# A minibinder against cyanobacterial adenylate kinase

Target sequence: MILGGPGSGKSTQARQLCRHLGIVEISSGNILRRAIAAQTDLGRKAQPYVEKGELVPDEILIEFMRQRLLEPDTVKGWVLEGYPRTAFQAEELDFLLEDLNQQLDWAIYLTVPESVMMTRSVARYVPSEQTPPTQNQAQDSTPSTKSRLDDHPEIVPRRIQLFYERTVPILEYYDYRQKLLTINGDQPPEQVQQNIWHKLELDD

Starting binder sequence: GEEEAKAKFREAVRMAVANQGGVDAVVYHLNKYGITFEMFVQVYYSVSDPKQKDLLLEAYAFIFGSEDDDQ

In silico complex, binder last:
């Protein structure tokens, strides 16, 4: 799995690693959503909880993970996203993997200083909906991009705080088990990629 | 309509916080009511409860894309 805060580049690195190894990226959120839409047995068990605004029980979530990890496209390996979201779920995943005669190879943590997270997120922000129309009535502005809510300067500090609150327990879990691989994410994407591949012994 | 969908989604977010349902409940209801990006942003600014705002921010990153894809 790859972990990282705002502006860490974790999605870019996950895609590059999966492409290089010929493996799949598994999104836990897509598994649950697709199962409910398809009305599978597990989807039907989970649906009442989400409808009521309740947590899906961990015993149901782990069975989603079990079913996904048994699919043929995972045979060469995988990169997991969106699960675990707690230290308890991380432990449940380890037990599942033991049952499957597997283990997690690495939890990769892309480190970026808080100031860099802020700078990168704010630099992407385009305040188009808060910019008043020009008095010149120039020809149609050509807005190139819409602002992301989570890149707004007032919101980015809270995003960073939520990242640490949610992620630190998971980092501590895998660090204690000697499965945490820390990579400097404050580099050009190609340098981050080379560092990851070197640590994983994937250099050519 | 759009106002009715936003009202239902706002109530679903309130219920998710009250029942500790987390991101999965918010994602479910967003899809159920057809909440667009614009509607999501309007709901975010309309709620005053910090716990509801936090849950919306967590769900936003999950639904509308990773902040890391742009690097």
């Amino acid at each position: 799995m790859i972990l990282g805060g705002p502006g860490s580049g974790k999605s870019t690195q996950a895609r590059q690693l999966c492409r290089h190894l010929g493996i799949v990226e598994i999104s836990s959120g897509n598994i649950l959503r697709r199962a409910i839409a398809a009305q599978t047995d597990l989807g039907r068990k989970a649906q009442p909880y989400v409808e009521k605004g309740e947590l899906v029980p961990d015993e149901i979530l782990i069975e989603f993970m079990r079913q996904r990890l048994l699919e043929p496209d995972t045979v060469k390996g995988w990169v997991l996203e969106g699960y675990p979201r707690t230290a308890f779920q991380a432990e449940e995943l380890d037990f599942l993997l033991e049952d499957l005669n597997q283990q997690l190879d690495w939890a990769i943590y892309l480190t970026v200083p808080e100031s860099v997270m802020m700078t990168r997120s704010v630099a992407r922000y385009v305040p188009s909906e808060q910019t008043p129309p020009t008095q010149n009535q120039a020809q149609d502005s050509t807005p190139s991009t819409k602002s992301r809510l989570d890149d707004h300067p007032e919101i980015v500090p809270r995003r960073i705080q939520l990242f640490y609150e949610r992620t630190v327990p998971i980092l501590e879990y895998y660090d204690y088990r000697q499965k945490l691989l820390t990579i400097n994410g404050d580099q050009p994407p190609e340098q981050v990629q080379q560092n990851i591949w070197h640590k994983l012994e994937l250099d050519d | 309509g759009e106002e009715e969908a936003k009202a239902k989604f706002r109530e679903a977010v309130r219920m998710a916080v009250a029942n500790q349902g987390g991101v999965d409940a918010v994602v479910y209801h967003l899809n159920k009511y057809g909440i667009t990006f614009e509607m999501f942003v309007q709901v975010y600014y309309s709620v005053s409860d910090p716990k509801q705002k936090d849950l919306l921010l967590e769900a936003y990153a999950f639904i509308f894309g990773s902040e890391d894809d742009d690097q």

The target is adenylate kinase from Cyanobacteriota, and the binder is a 71-residue protein of four helices. Binder helices 1 and 2 meet the target segment from Gln47 to Glu54, which includes a loop at Gly53. Helices 3 and 4 gather hydrophobic side chains around target Leu149, and acidic residues on helix 4 pair with target Lys10, Arg15, Arg158 and Arg166.

Every structure and outcome here comes from a computer prediction, and none has been measured at the bench. Each trial is made from the best design so far and compared with it, and its replacements are carried forward only if it comes out ahead.

## Around the target's Gly53 loop and the binder's C-terminal end

Trial 1 changes binder His29 to Asp and Asp68 to His, and the variant is predicted to bind more weakly. His29 hydrogen-bonds to the backbone of target Val50 and Glu51, whereas the shorter Asp only grazes Val50 and brings a negative charge toward Glu51. Binder position 68 trades a salt bridge with target Lys10 for hydrogen bonds to Arg124 and Arg148, while binder Gly65 loses its backbone bond to that same Arg148. Either replacement could carry the cost.

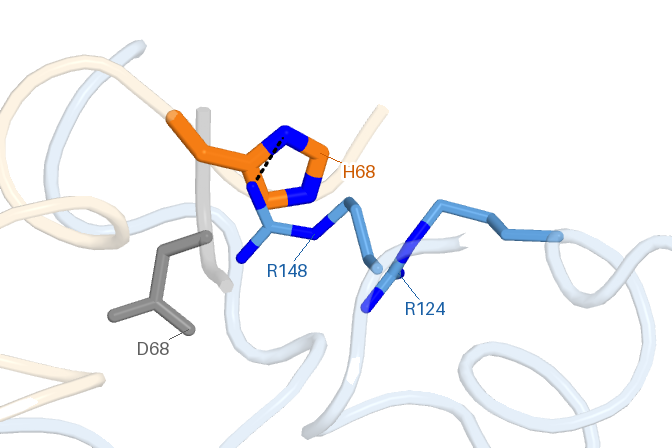
Binder Asp68 to His near target Arg124 and Arg148, with the old binder laid onto the new pose, the old side chain gray, the new one orange and target residues blue. These views use one predicted model apiece and draw its polar contacts as dashes; a bond that most other predictions lack is treated as absent in the text.

In trial 2, binder Tyr28 to Leu and Asp69 to Gln give a design far inferior by the score. Tyr28 rests against target Ile36, Gln47, Val50 and Glu51 and hydrogen-bonds to Gln47 and Glu51. Leu has neither the broad ring nor the hydroxyl, and neutral Gln cannot reproduce Asp69's salt bridge with target Arg15. The variant has no reliable placement on the target, so these losses are inferred from the old contacts.

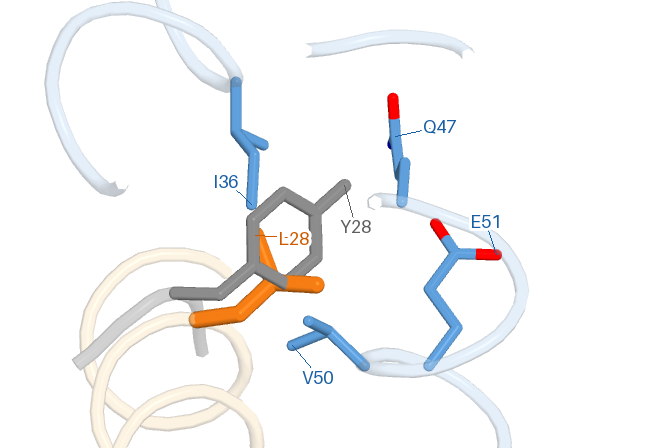
Binder Tyr28 to Leu among target Ile36, Gln47, Val50 and Glu51.

Trial 3 combines binder Gln20 to Phe, Glu58 to Arg and Asp69 to Glu, and predicted binding is far weaker. The pose is too uncertain to show new contacts. One plausible cause is the charge reversal at position 58, which turns a salt bridge with target Arg166 into a likely repulsion. However, Phe20 also adds bulk near target Gly53 and Leu55, and Glu69 lengthens the partner of target Arg15.

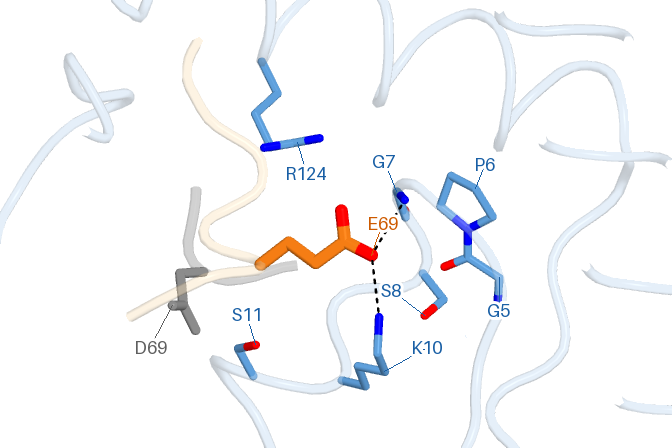
Binder Asp69 to Glu near target Gly5 through Ser8, Lys10, Ser11 and Arg124.

Binder Met15 to Phe and Asp69 to Asn, in trial 4, are inferior by the score. Flexible Met15 lies against target Lys52, but the rigid Phe ring only brushes Lys52 and Gly53. Binder Asn69 gives up the salt bridge with target Arg15 and makes only faint contact with Thr12 and Arg124. Both positions lose something, and their shares cannot be separated.

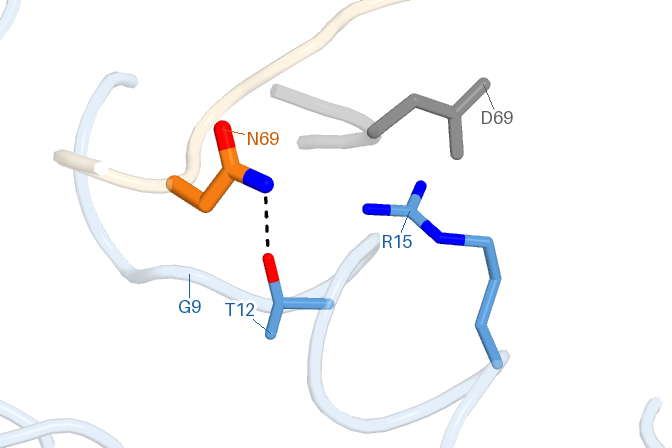
Binder Asp69 to Asn near target Gly9, Thr12 and Arg15, with the old binder laid onto the new pose.

With binder Gln20 to Asn, Ala25 to Leu and Gly65 to Tyr, the trial 5 design is predicted to bind far more weakly. No dependable complex emerges. Ala25 sits directly against target Gly53, so Leu may crowd a close approach to the target backbone. Binder Gly65, whose backbone bonds to target Arg148, also gains a large side chain, and no single replacement can be blamed.

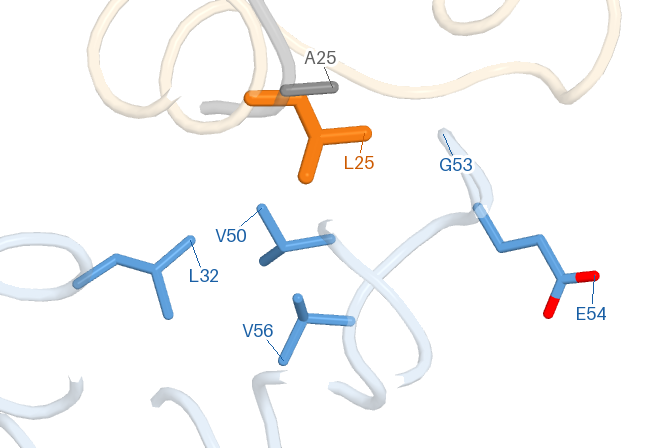
Binder Ala25 to Leu beside target Leu32, Val50, Gly53, Glu54 and Val56.

Trial 6 changes only binder Ala16 to Thr, and the result is predicted to bind more tightly. Ala scarcely reaches target Gly53, while Thr settles against it. Glycine leaves its backbone exposed, and a modestly larger neighbour probably fills the gap there. Although binder Leu57 loses contact with target Leu149, Thr16 is carried forward in the best design so far.

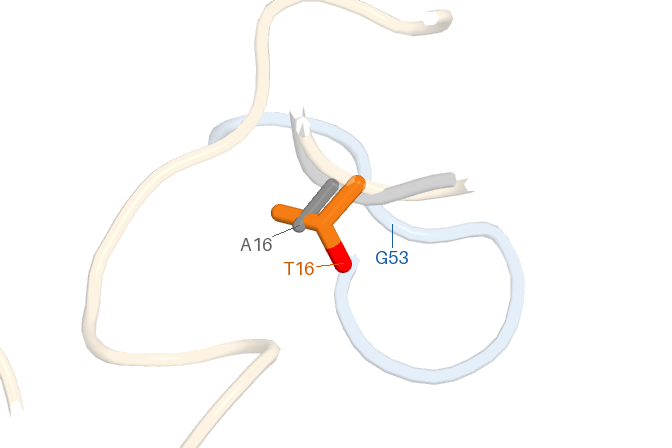
Binder Ala16 to Thr beside target Gly53.

Binder Asp69 to Glu, alone in trial 7, leaves predicted binding about the same and is not kept. In the Thr16 design, Asp69 only skims target Thr12 and Arg124, and Glu finds no lasting partner. This suggests that the other two replacements drove the drop in trial 3.

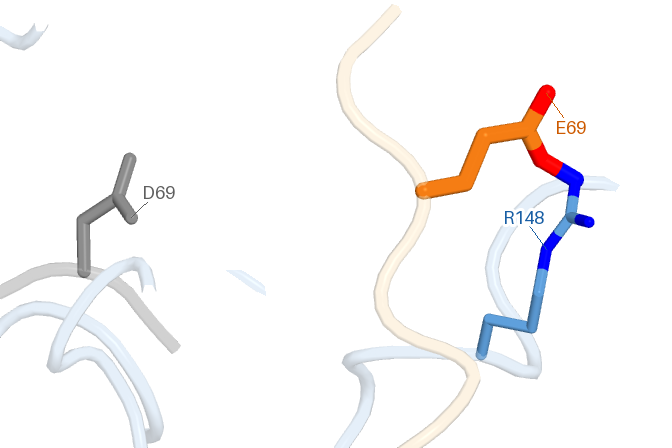
Binder Asp69 to Glu with target Arg148, the old binder laid onto the new pose.

Trial 8, binder Thr16 to His with His29 to Arg, is far inferior by the score. The binder's position becomes uncertain. His may be too bulky for the space Thr fills at target Gly53, and the long Arg may fail to reproduce His29's bonds to the backbone of target Val50 and Glu51.

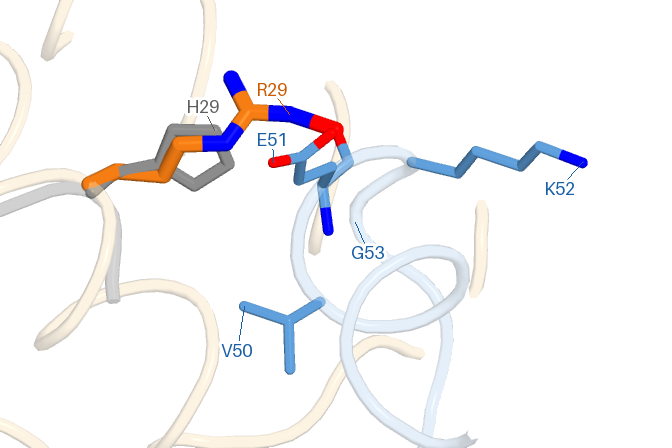
Binder His29 to Arg beside target Val50, Glu51, Lys52 and Gly53.

Binder Asn19 to Tyr and Ser66 to Gln weaken predicted binding in trial 9. Asn19's hydrogen bond to the backbone of target Lys52 gives way to Tyr leaning on target Glu54. Binder position 66 exchanges a backbone bond to target Ser11 for a hydrogen bond to Glu81. The new contacts apparently do not repay the lost ones.

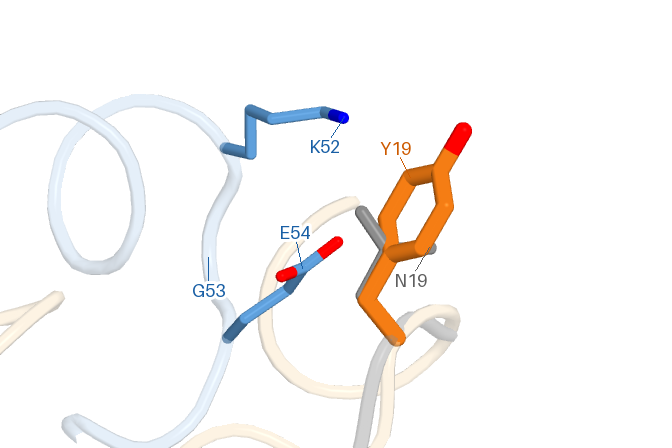
Binder Asn19 to Tyr beside target Lys52, Gly53 and Glu54.

## The target's arginines and the surface near Leu32

Trial 10 changes binder Val27 to Trp, Asn31 to Gln and Asp54 to Gln, and is inferior by the score. Trp27 makes fuller contact with target Arg33, while Gln31 loses a marginal touch there. Binder Gln54 still meets target Leu162 but reduces the salt bridge with Arg158 to a hydrogen bond, a plausible cost on this positive surface. Elsewhere, binder Phe62 loses target Arg85 and binder Ser66 loses target Ser11, so the cause may be spread out.

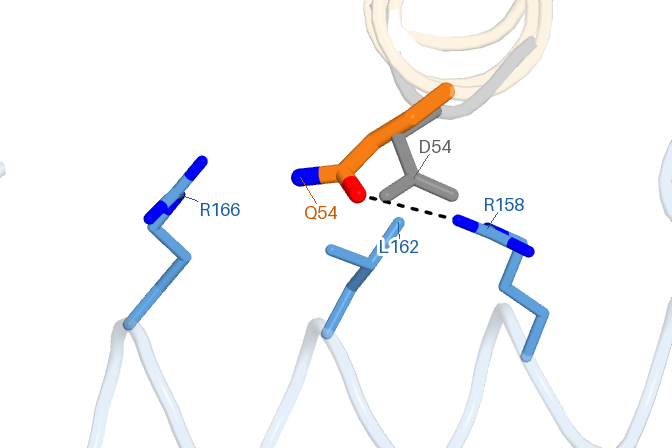
Binder Asp54 to Gln near target Arg158, Leu162 and Arg166.

In trial 11, binder Phe37 to Arg and Ala61 to Asp are superior by the score, and both are carried forward. Ala61 has no steady partner, whereas Asp forms a salt bridge with target Arg159. Binder Arg37 lies against target Arg148 despite their like charges, where Phe only grazes Ser147 and Leu149. Contacts also shift elsewhere: binder Val23 reaches target Arg85, and binder Leu57 exchanges target Ile155 for Leu149. The salt bridge is the readiest explanation, but it is not tested alone.

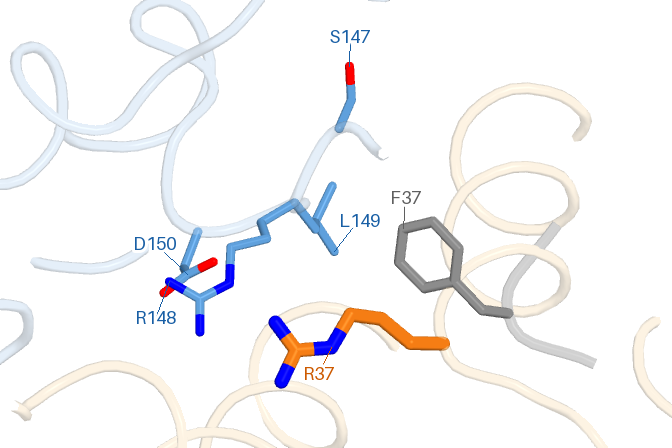
Binder Phe37 to Arg beside target Ser147, Arg148, Leu149 and Asp150.

Trial 12 pairs binder Asp24 to Tyr with Tyr45 to Phe and comes out about level by the score, so neither is kept. Tyr24 gives up a salt bridge with target Arg85 but hydrogen-bonds to Ser28 and spreads over Gly29, Leu32 and Leu61. Binder Phe45 stays against target Leu149 and His152 but, lacking a hydroxyl, loses the bonds to His152 and Glu154. A gain and a loss may cancel, or both replacements may matter little.

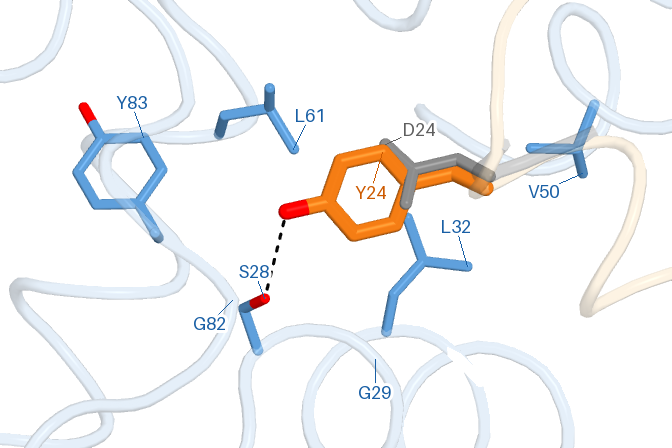
Binder Asp24 to Tyr among target residues including Ser28, Gly29, Leu32 and Leu61.

Binder Arg14 to Glu, in trial 13, leaves predicted binding essentially unchanged and is not kept. Neither side chain holds a contact with the target, which probably explains why even a charge reversal is tolerated.

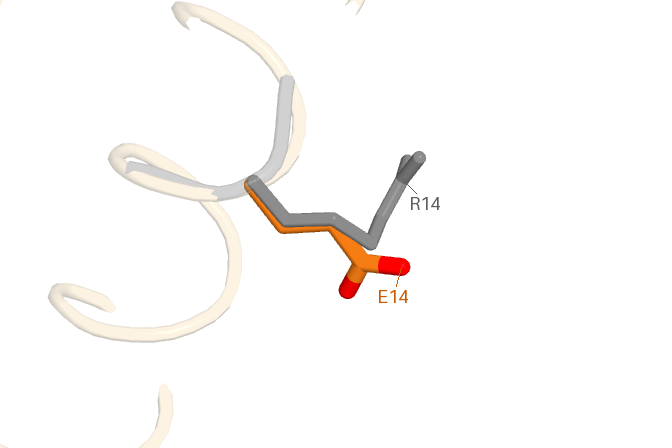
Binder Arg14 to Glu, with no target residue close enough to be drawn.

Trial 14 brings together binder Asp24 to Tyr, Val27 to Asp and Gly65 to Tyr, and the design is predicted to bind more tightly. Tyr24 again bonds to target Ser28 and covers Leu32 and Leu61, and now binder Glu58 takes over the salt bridge with target Arg85. Two unengaged binder positions find partners: Asp27 forms a salt bridge with target Arg33, and Tyr65 lies against target Lys10, Ser11 and Glu81 while hydrogen-bonding to Glu25. The credit belongs to the combination, and all three enter the best design so far.

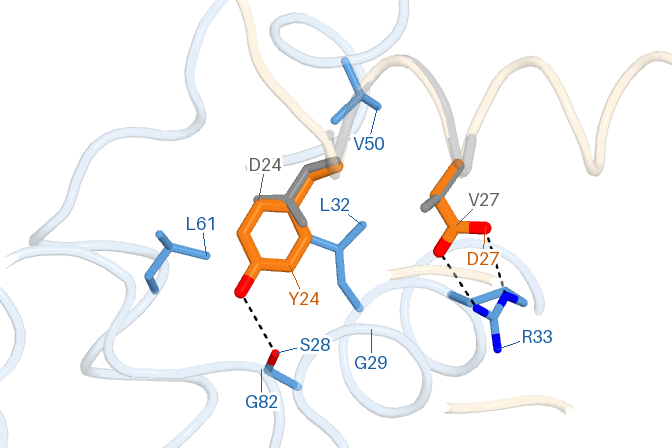
Binder Asp24 to Tyr and Val27 to Asp near target residues including Ser28, Leu32, Arg33 and Leu61.

## The contact faces of binder helices 2, 3 and 4

Binder Ala25 to Trp and Val41 to Trp make trial 15 far inferior by the score. Trp25 touches target Val50 and Gly53, as Ala does, and binder Trp41 keeps target Leu149 while shifting from Ser147 and Arg148 to Asp150 and Ile155. Despite some added contacts elsewhere, binder Thr16 loses target Gly53, and binder Tyr28 loses both its packing and its hydrogen bond with target Gln47. The large rings may wedge the binder away from this segment.

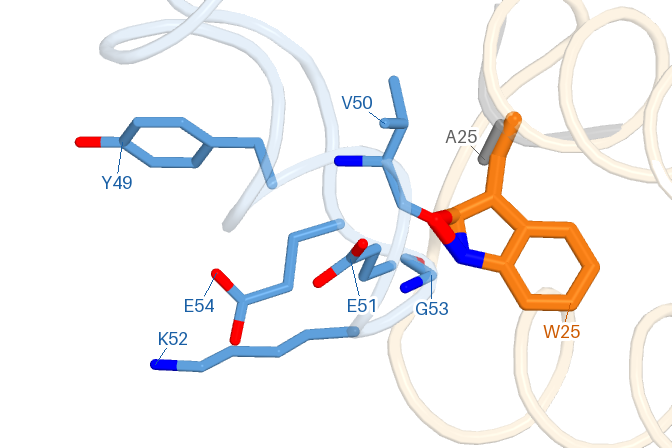
Binder Ala25 to Trp beside target Tyr49 through Glu54.

Trial 16 changes binder Ala25 to Trp, Tyr28 to Asn and Phe62 to Asp, and the variant is predicted to bind far more weakly. Without a trustworthy pose, only the old contacts offer clues. Trp again adds bulk near target Gly53, Asn removes the ring that spans target Ile36, Gln47, Val50 and Glu51, and Asp removes the ring against target Gly29, Gly82 and Arg85. Any of these could contribute.

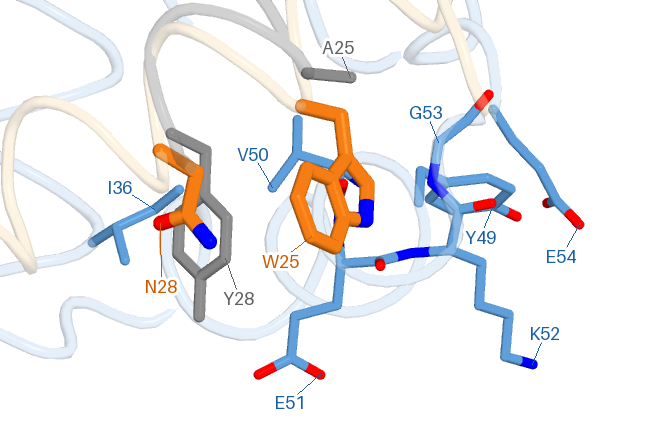
Binder Tyr28 to Asn and Ala25 to Trp near target Ile36 and Tyr49 through Glu54, with the variant laid onto the earlier design's pose.

In trial 17, binder Ser66 to Gln makes no clear difference by the score and is not kept. Ser lightly touches target Ser27 and Glu81, and Gln is just as peripheral at Ser27 and Asn30. This points toward binder Asn19 to Tyr as the cost in trial 9, although position 66 has different contacts in that earlier design.

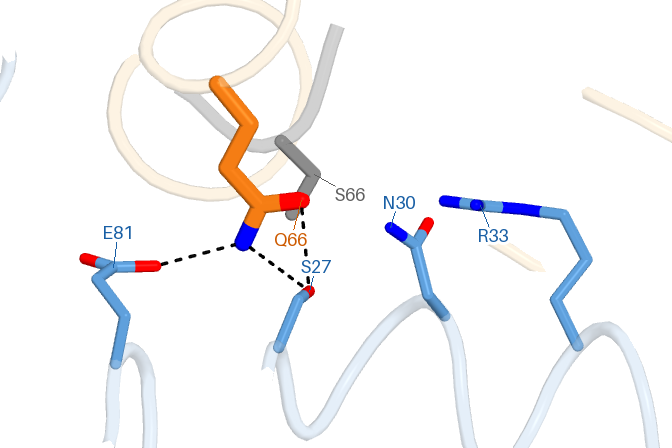
Binder Ser66 to Gln near target Ser27, Asn30, Arg33 and Glu81.

## The whole interface

The best design overall is that of trial 14, which is far superior to the start by the score and has a confidently predicted interface. It carries Ala16 to Thr, Asp24 to Tyr, Val27 to Asp, Phe37 to Arg, Ala61 to Asp and Gly65 to Tyr.

Final binder sequence: GEEEAKAKFREAVRMTVANQGGVYAVDYHLNKYGITREMFVQVYYSVSDPKQKDLLLEAYDFIFYSEDDDQ

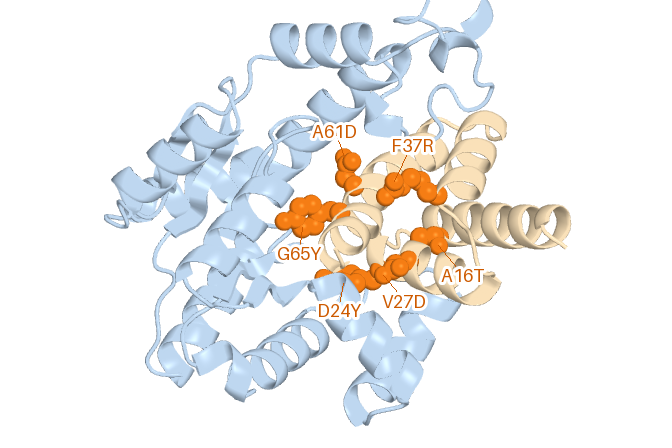
The whole final complex, with the target pale blue, the binder pale orange and the side chains that differ from the start as orange spheres.

At the target's Gly53 loop, the predictions favor a close fit of small binder residues: Thr16, Gly21 and Ala25. Thr16 is the only gain shown by a single replacement. Around these, binder Asn19 and His29 hydrogen-bond to the target backbone, and Tyr28 supplies both a ring and a hydroxyl.

Elsewhere, the favored design surrounds target Leu149 with hydrophobic binder residues Phe40, Val41, Tyr44 and Tyr60. Binder Tyr24 and Tyr65 combine packing with hydrogen bonds, and Phe62 adds aromatic contact. Acidic side chains meet the target's arginines: binder Asp27, Asp54 and Asp61 pair with target Arg33, Arg158 and Arg159 respectively, and binder Glu58 with target Arg85 and Arg166.

The predictions disfavor bulky residues at binder positions 16 and 25, loss of Tyr28 or of the bonds to the target backbone, and removal of the negative charge at 54 or 58, though each warning rests on combined replacements. The single replacements at loosely engaged binder positions 14, 66 and 69 make little predicted difference.